The target was dTDP-4-dehydrorhamnose reductase from Actinomycetes.

Target sequence: MRIAVAGSTGLVGSQVVAVAKAAGHSVVGLAREDGVDLTSPVGLDERLAGVEALVDVTQSPTIDIEAVKFFETVAANLGDAATSAGVSRTVLLSIIGVDRVPQYDYYVAKVAQERTHRVHSPGLHVLRAAQFLDFPGMAIRWGRDGDTTTVDDLLSQPVAVGEIARVLVELATGERDDDVIELAGPRQERIVDLARRLVAHSGEHLTVIARDVPEPMRNGALLPGSGAIIAGPTFDEWLSRQPA

Starting minibinder: KKPTRKQLENQYKLFKERSGDDSVTLEQFIKVFEKLSKNPGNMFPFLQMFMQMSPDDPRAMMQKMLKKVD

Structure prediction before any mutation:
Amino acid sequence: MRIAVAGSTGLVGSQVVAVAKAAGHSVVGLAREDGVDLTSPVGLDERLAGVEALVDVTQSPTIDIEAVKFFETVAANLGDAATSAGVSRTVLLSIIGVDRVPQYDYYVAKVAQERTHRVHSPGLHVLRAAQFLDFPGMAIRWGRDGDTTTVDDLLSQPVAVGEIARVLVELATGERDDDVIELAGPRQERIVDLARRLVAHSGEHLTVIARDVPEPMRNGALLPGSGAIIAGPTFDEWLSRQPA
Amino acid sequence: KKPTRKQLENQYKLFKERSGDDSVTLEQFIKVFEKLSKNPGNMFPFLQMFMQMSPDDPRAMMQKMLKKVD
């Protein structure tokens, strides 16, 4: 199968490419590194020639209300080009709880992305994923100030990016045919607690300071529903595989 | 609460690691990111977005934000 991947060089996109190639599919990358500007429709239909499925894992360059316009523009351009090229399946990576956190412009923008794909894109399938197992490590690095780090106290059920990539390819190939499906890891976790375990694993003398977050994020807006795909590893299993 | 200069230097190091970009100076980064970080409620969604970016995306973000500041 010939699969196009929008955002092919990012964290998720690179794993989607690797999973698709390992399964014997050919991949067309649609990233800036491929010379593609998805904010312009010019030449997109030509790049999608012979493509059977399109996977959208694109990210906005902003988190404010301008992200709405960005995602709407990109999703419409991708959907219209996919339609013109005869693409049969479109797969979008979205977020568990995307419509439960209107306090964040970025989540409002992701809702707009879903809606725009629904209007423009052939054969749409949406994967709403939990936060990544990689997230506590990035949060530690970002929040660092000397011997302390400040980390948001989120409640999540985090999942390995490799599982996200696997399910995205399953949706792209038709091995999985859900219209909208959620994917989460096996354990409900507070991100601050994961950060503390990661610090302990590393042996670094670093104090984790919890920062309060809005009520929905603290109390379960990011947790999967009962119909979600639950896939491992746990954070502790994943951590045992990471270099120290 | 505003990030300290030390926090901004740390975040600049992460930006450079992700982008491989030496064209943005620390002072340009500070100018843009102090403005972006003014609402601390935005940090989780920012990190969620930033983690998923490709190597060229942080550079494009910075170029766009520098134009808005100037």

Every statement about binding here rests on a predicted score for the interface, and the structures too were computed rather than measured.

## Mutant 1: position 44

The starting design served as the first template. The substitution was phenylalanine 44 to arginine, in helix 3, where the ring had lain among the target's Tyr107, Gln131, Phe135, Leu154, Met217 and Leu222. The mutant was far inferior by the score and was dropped. It could not be placed reliably on the target, plausibly because this largely nonpolar pocket accommodated a charge poorly.

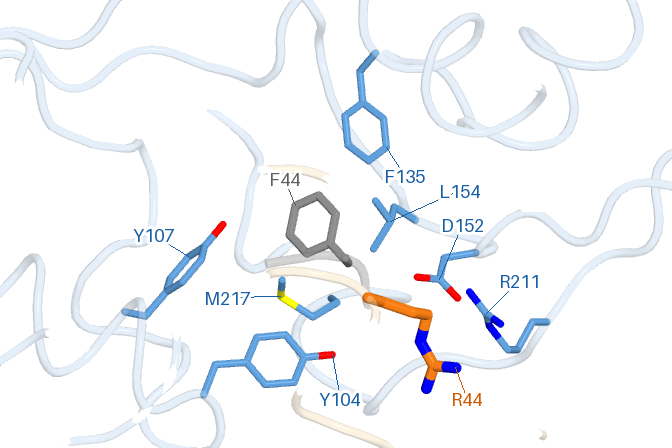
Phenylalanine 44 to arginine, overlaid on the template's pose, with the old side chain gray, the new one orange and target residues, including Tyr107, Phe135 and Leu154, blue. Throughout, dashed lines are the polar contacts of just the one model drawn; a bond that most other predictions lack is treated as absent in the text.

## Mutant 2: position 61

In helix 4, methionine 61 to arginine replaced a side chain resting on the target's Pro61. This was predicted to weaken binding greatly. The arginine still reached Pro61 and hydrogen-bonded to the target's Gln59 backbone, but the binder's Pro45, Met49 and Met53 each lost packing. The new bond probably did not repay that disturbance.

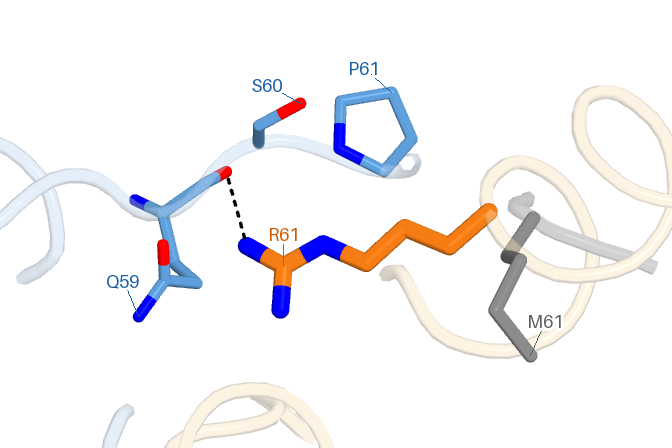
Methionine 61 to arginine, beside the target's Gln59, Ser60 and Pro61.

## Mutant 3: position 14

Leucine 14 to tryptophan enlarged a helix 1 residue lying against the target's Arg141 and Trp142. By the score, the result was inferior to the template. The indole kept both partners and added the target's Met138, while the binder's Met53 left the target's Pro61. The ring may have been too bulky, though the contacts gave no clear explanation.

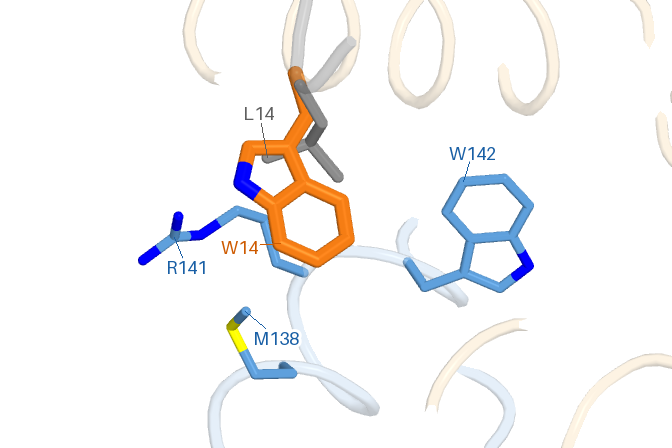
Leucine 14 to tryptophan, with the target's Met138, Arg141 and Trp142.

## Mutant 4: position 49

Methionine 49 to tyrosine altered helix 3 where it met the target's Thr62, Ile63 and Tyr106. The substitution was predicted to weaken binding sharply, and no dependable binding mode emerged. A rigid phenol presumably could not fit where the flexible methionine had.

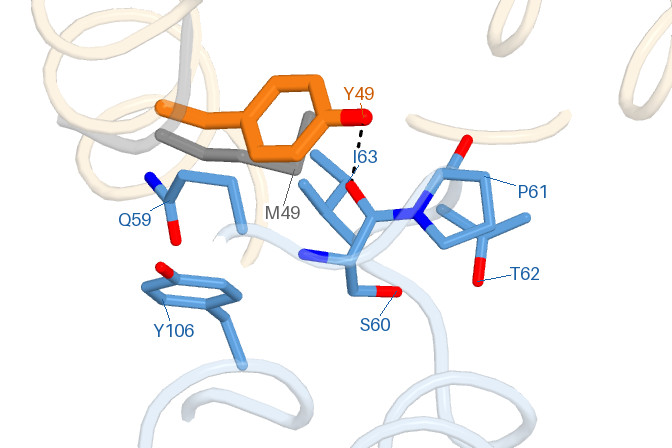
Methionine 49 to tyrosine, near the target's Thr62, Ile63 and Tyr106.

## Mutant 5: positions 10, 11 and 47

This mutant combined asparagine 10 to aspartate, glutamine 11 to tryptophan and leucine 47 to phenylalanine. The two helix 1 amides had hydrogen-bonded to the target backbone at Arg141 and Trp142, respectively, and Leu47 in helix 3 had touched the target's Phe135, Ala139 and Trp142. The combination was far inferior by the score and gave no trustworthy pose. Lost amide donors or crowding around Trp142 could have been responsible, but the effects were not separable.

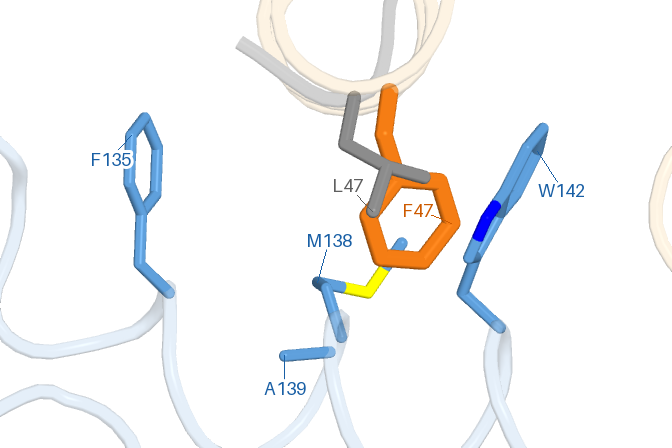
Leucine 47 to phenylalanine, with the target's Phe135, Ala139 and Trp142.

## Mutant 6: position 50

Phenylalanine 50 to methionine removed a helix 3 ring that only grazed the target's Trp142. Binding was predicted to weaken. The methionine settled against Trp142, but the binder's Phe44 lost contact with the target's Tyr107, so the original ring may have helped to seat the helix.

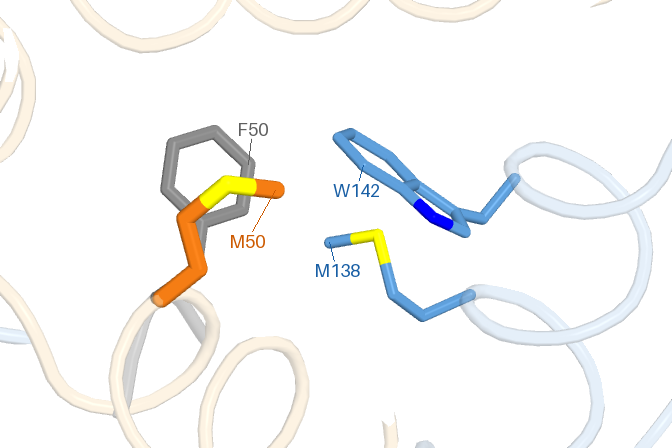
Phenylalanine 50 to methionine, beside the target's Met138 and Trp142.

## Mutant 7: positions 17, 44 and 54

The substitutions were glutamate 17 to glutamine, phenylalanine 44 to leucine and serine 54 to threonine. Glu17 in helix 1 had formed a salt bridge with the target's Arg141, Phe44 had filled its pocket, and Ser54, in a loop, had touched the target's Thr9 and hydrogen-bonded to its Glu33. The mutant was inferior by the score, leaving the starting design as the template. Gln17 scarcely reached Arg141, Thr54 made no lasting contact, and Leu44 lost the target's Tyr107, Asp152 and Met217. Any of these losses could have contributed.

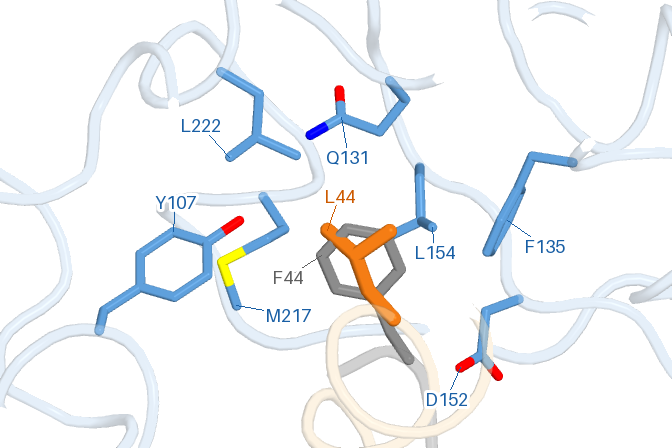
Phenylalanine 44 to leucine, among the target's Tyr107, Gln131, Phe135, Leu154 and Leu222.

## Mutant 8: position 6

Lysine 6 to arginine kept the charge of a helix 1 residue that just brushed the target's Asp145 and Gly146. It was predicted to strengthen binding, and this mutant became the template. Arg6 lay against both loop residues and formed a salt bridge with Asp145, probably helped by the reach of its guanidinium group. The binder's Thr4 and Gln7 also gained hydrogen bonds, but those had appeared in inferior mutants too.

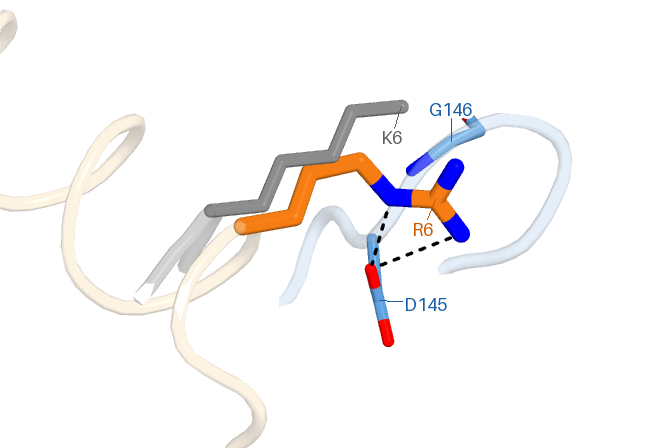
Lysine 6 to arginine, with the target's Asp145 and Gly146.

## Mutant 9: position 52

At the end of helix 3, glutamine 52 to isoleucine replaced a residue that hydrogen-bonded to the target's Gln59 and touched its Phe132. The mutant proved far inferior by the score and was set aside. Ile52 contacted both and added packing and a backbone hydrogen bond with the target's Leu11, but the bond to Gln59 was gone. Leaving that polar group without its partner was a likely cost.

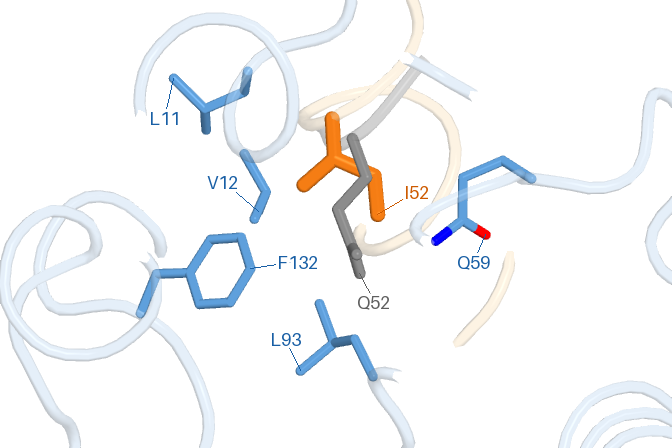
Glutamine 52 to isoleucine, near the target's Leu11, Gln59 and Phe132.

## Mutant 10: position 58

Proline 58 to leucine changed a helix 4 position with no persistent target contact. The result was superior by the score, and Leu58 joined Arg6 in the template. The leucine made no steady contact either, but the binder's Met43, Phe46 and Phe50 gained packing against the target's Trp142, Ile63 and Met138, respectively. The effect was presumably indirect, perhaps because removing proline's backbone restraint let the helices settle differently.

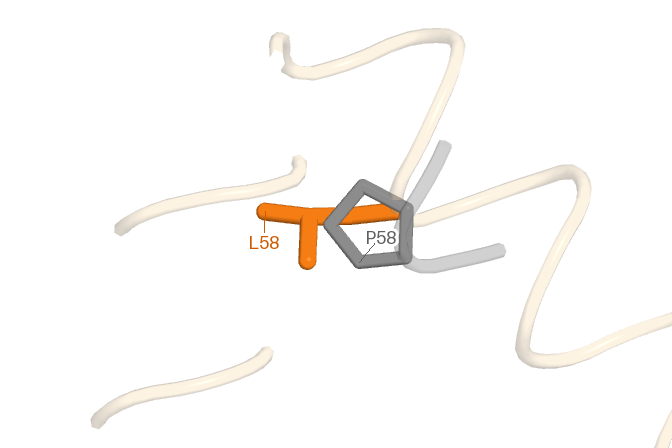
Proline 58 to leucine, with no target residue near enough to show.

## Mutant 11: positions 14, 47 and 56

Leucine 14 to glutamine came with leucine 47 to asparagine and aspartate 56 to asparagine. Both leucines had leaned on the target's Trp142, while Asp56 in helix 4 had sat against the target's Arg32 and like-charged Glu33. Together the substitutions were predicted to weaken binding severely, and none was kept. Asn47 hydrogen-bonded to Trp142 and Asn56 to Glu33, but packing on the target's Ala139 and Arg141 was lost, along with the salt bridge from the binder's Glu17. Burying amides in place of leucines may have outweighed any relief of repulsion.

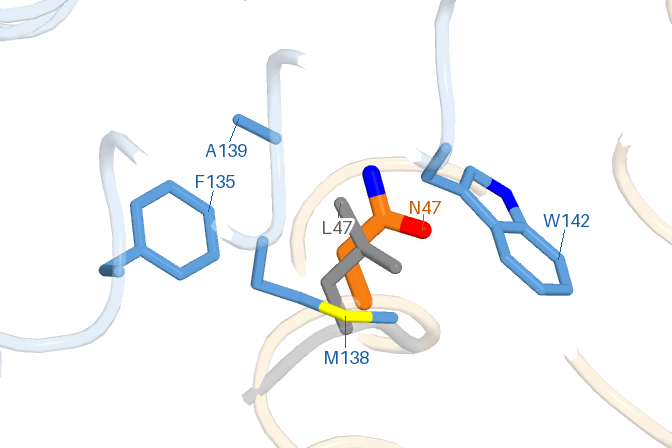
Leucine 47 to asparagine, with the target's Phe135, Ala139 and Trp142.

## Mutant 12: positions 7, 33 and 46

Here the substitutions were glutamine 7 to methionine, phenylalanine 33 to threonine and phenylalanine 46 to asparagine. Gln7 in helix 1 had hydrogen-bonded to the target's Gly143 backbone, and the rings, from helices 2 and 3, had both met the target's Trp142. This mutant was inferior by the score. Met7 stayed against the target loop without the hydrogen bond, Thr33 lost steady contact, and Asn46 retained only the target's Ile63. Uncovering Trp142 was one plausible cause.

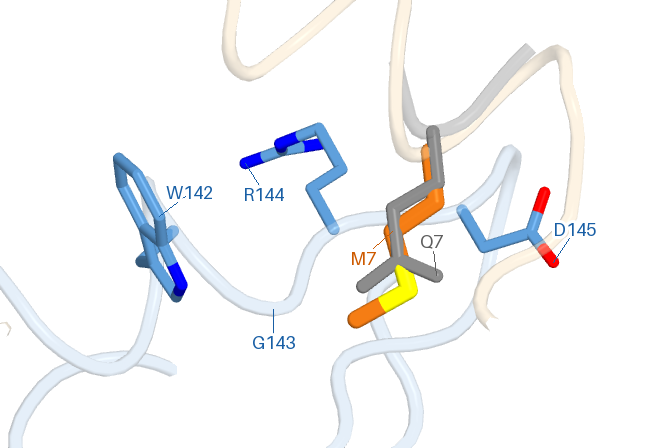
Glutamine 7 to methionine, alongside target residues Trp142 to Asp145.

## Mutant 13: positions 14, 46 and 68

Leucine 14 to histidine was combined with phenylalanine 46 to leucine and, in helix 4, lysine 68 to arginine. On the target, the leucine had touched Arg141 and Trp142, the phenylalanine had touched Ile63 and Trp142, and the lysine had paired with Glu66. The set was predicted to weaken binding. His14 traded Trp142 for the target's Met138, Leu46 kept both partners, and Arg68 moved its salt bridge to the target's Asp64. The binder's Met43 also left Trp142, again suggesting a cost to thinner packing there.

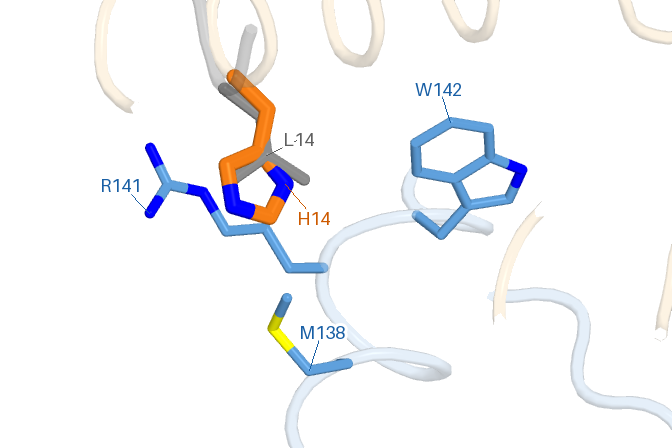
Leucine 14 to histidine, with the target's Met138, Arg141 and Trp142.

## Mutant 14: positions 46, 48 and 50

Helix 3 received phenylalanine 46 to tyrosine, glutamine 48 to alanine and phenylalanine 50 to glycine. In this template both rings lay on the target's Trp142, and Gln48 hydrogen-bonded to the target's Tyr107. By the score the mutant was inferior, so the template stood. Tyr46 held only the target's Ile63, Ala48 lost the hydrogen bond, and Gly50 made no stable contact. Glycine might also have loosened the helix, although no single substitution could be blamed.

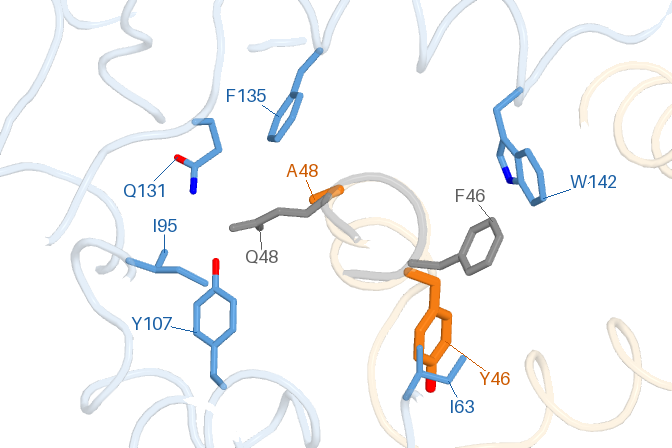
Phenylalanine 46 to tyrosine and glutamine 48 to alanine, with the target's Ile63, Tyr107, Phe135 and Trp142.

## Mutant 15: positions 14, 41 and 42

Leucine 14 to isoleucine accompanied glycine 41 to leucine and asparagine 42 to glutamine. Leu14 had touched the target's Arg141 and Trp142. Near the start of helix 3, the Gly41 backbone had hydrogen-bonded to the target's Tyr104, and Asn42 had touched the target's Ile63. The combination was predicted to strengthen binding, and all three substitutions were kept.

Ile14 preserved its contacts, Leu41 lay against the target's Gln103, Tyr104 and Pro214, and Gln42 hydrogen-bonded to the target backbone at Gln103 and Asp105. This broader grip probably outweighed the contacts that the binder's Phe44 gave up, though no substitution was tested alone.

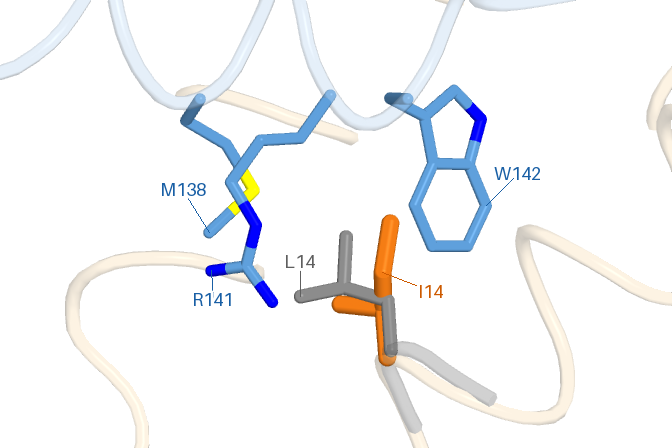
Leucine 14 to isoleucine, with the target's Met138, Arg141 and Trp142.

## The final design

Mutant 15 was the best overall, far superior to the starting design by the score and with a confidently predicted interface. It carried Arg6, Ile14, Leu41, Gln42 and Leu58.

Final sequence: KKPTRRQLENQYKIFKERSGDDSVTLEQFIKVFEKLSKNPLQMFPFLQMFMQMSPDDLRAMMQKMLKKVD

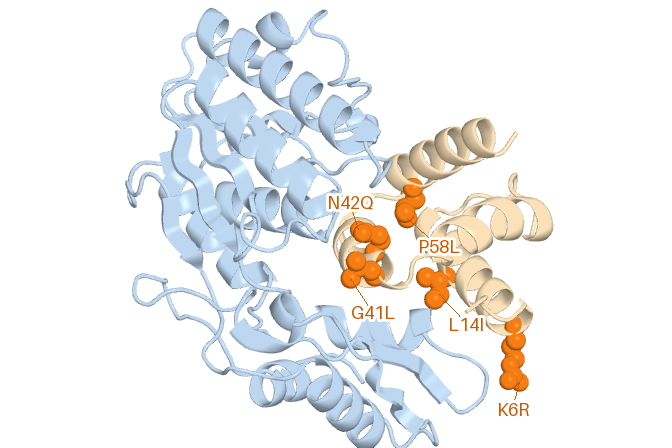
The final complex, with the target pale blue, the binder pale orange and the side chains that differ from the start as orange spheres.

## What the predictions favored

Helix 3 carried the core of the interface. The predictions favored phenylalanine at binder position 44, against the target's Phe135 and Leu154, and flexible methionines at 49 and 61, along the target's Pro61 to Ile63 loop. Around the target's Trp142 they favored a nonpolar shell, with leucine or isoleucine at binder position 14, leucine at 47 and phenylalanines at 33, 46 and 50, although much of that evidence came from combined substitutions.

Around this core, the preferred binder had Arg6 paired with the target's Asp145 and Gln52 bonded to its Gln59, and it retained Glu17 and the amides at 10, 11 and 48. Its Leu41 and Gln42 engaged the target around Tyr104, while leucine was preferred to proline at 58 despite making no steady contact.

The predictions argued against arginine at binder positions 44 or 61, tryptophan at 14, tyrosine at 49, methionine at 50, isoleucine at 52 and, less certainly, polar or very small residues in the shell around the target's Trp142. An added contact was a poor guide to predicted binding when it came at the expense of existing packing or hydrogen bonds.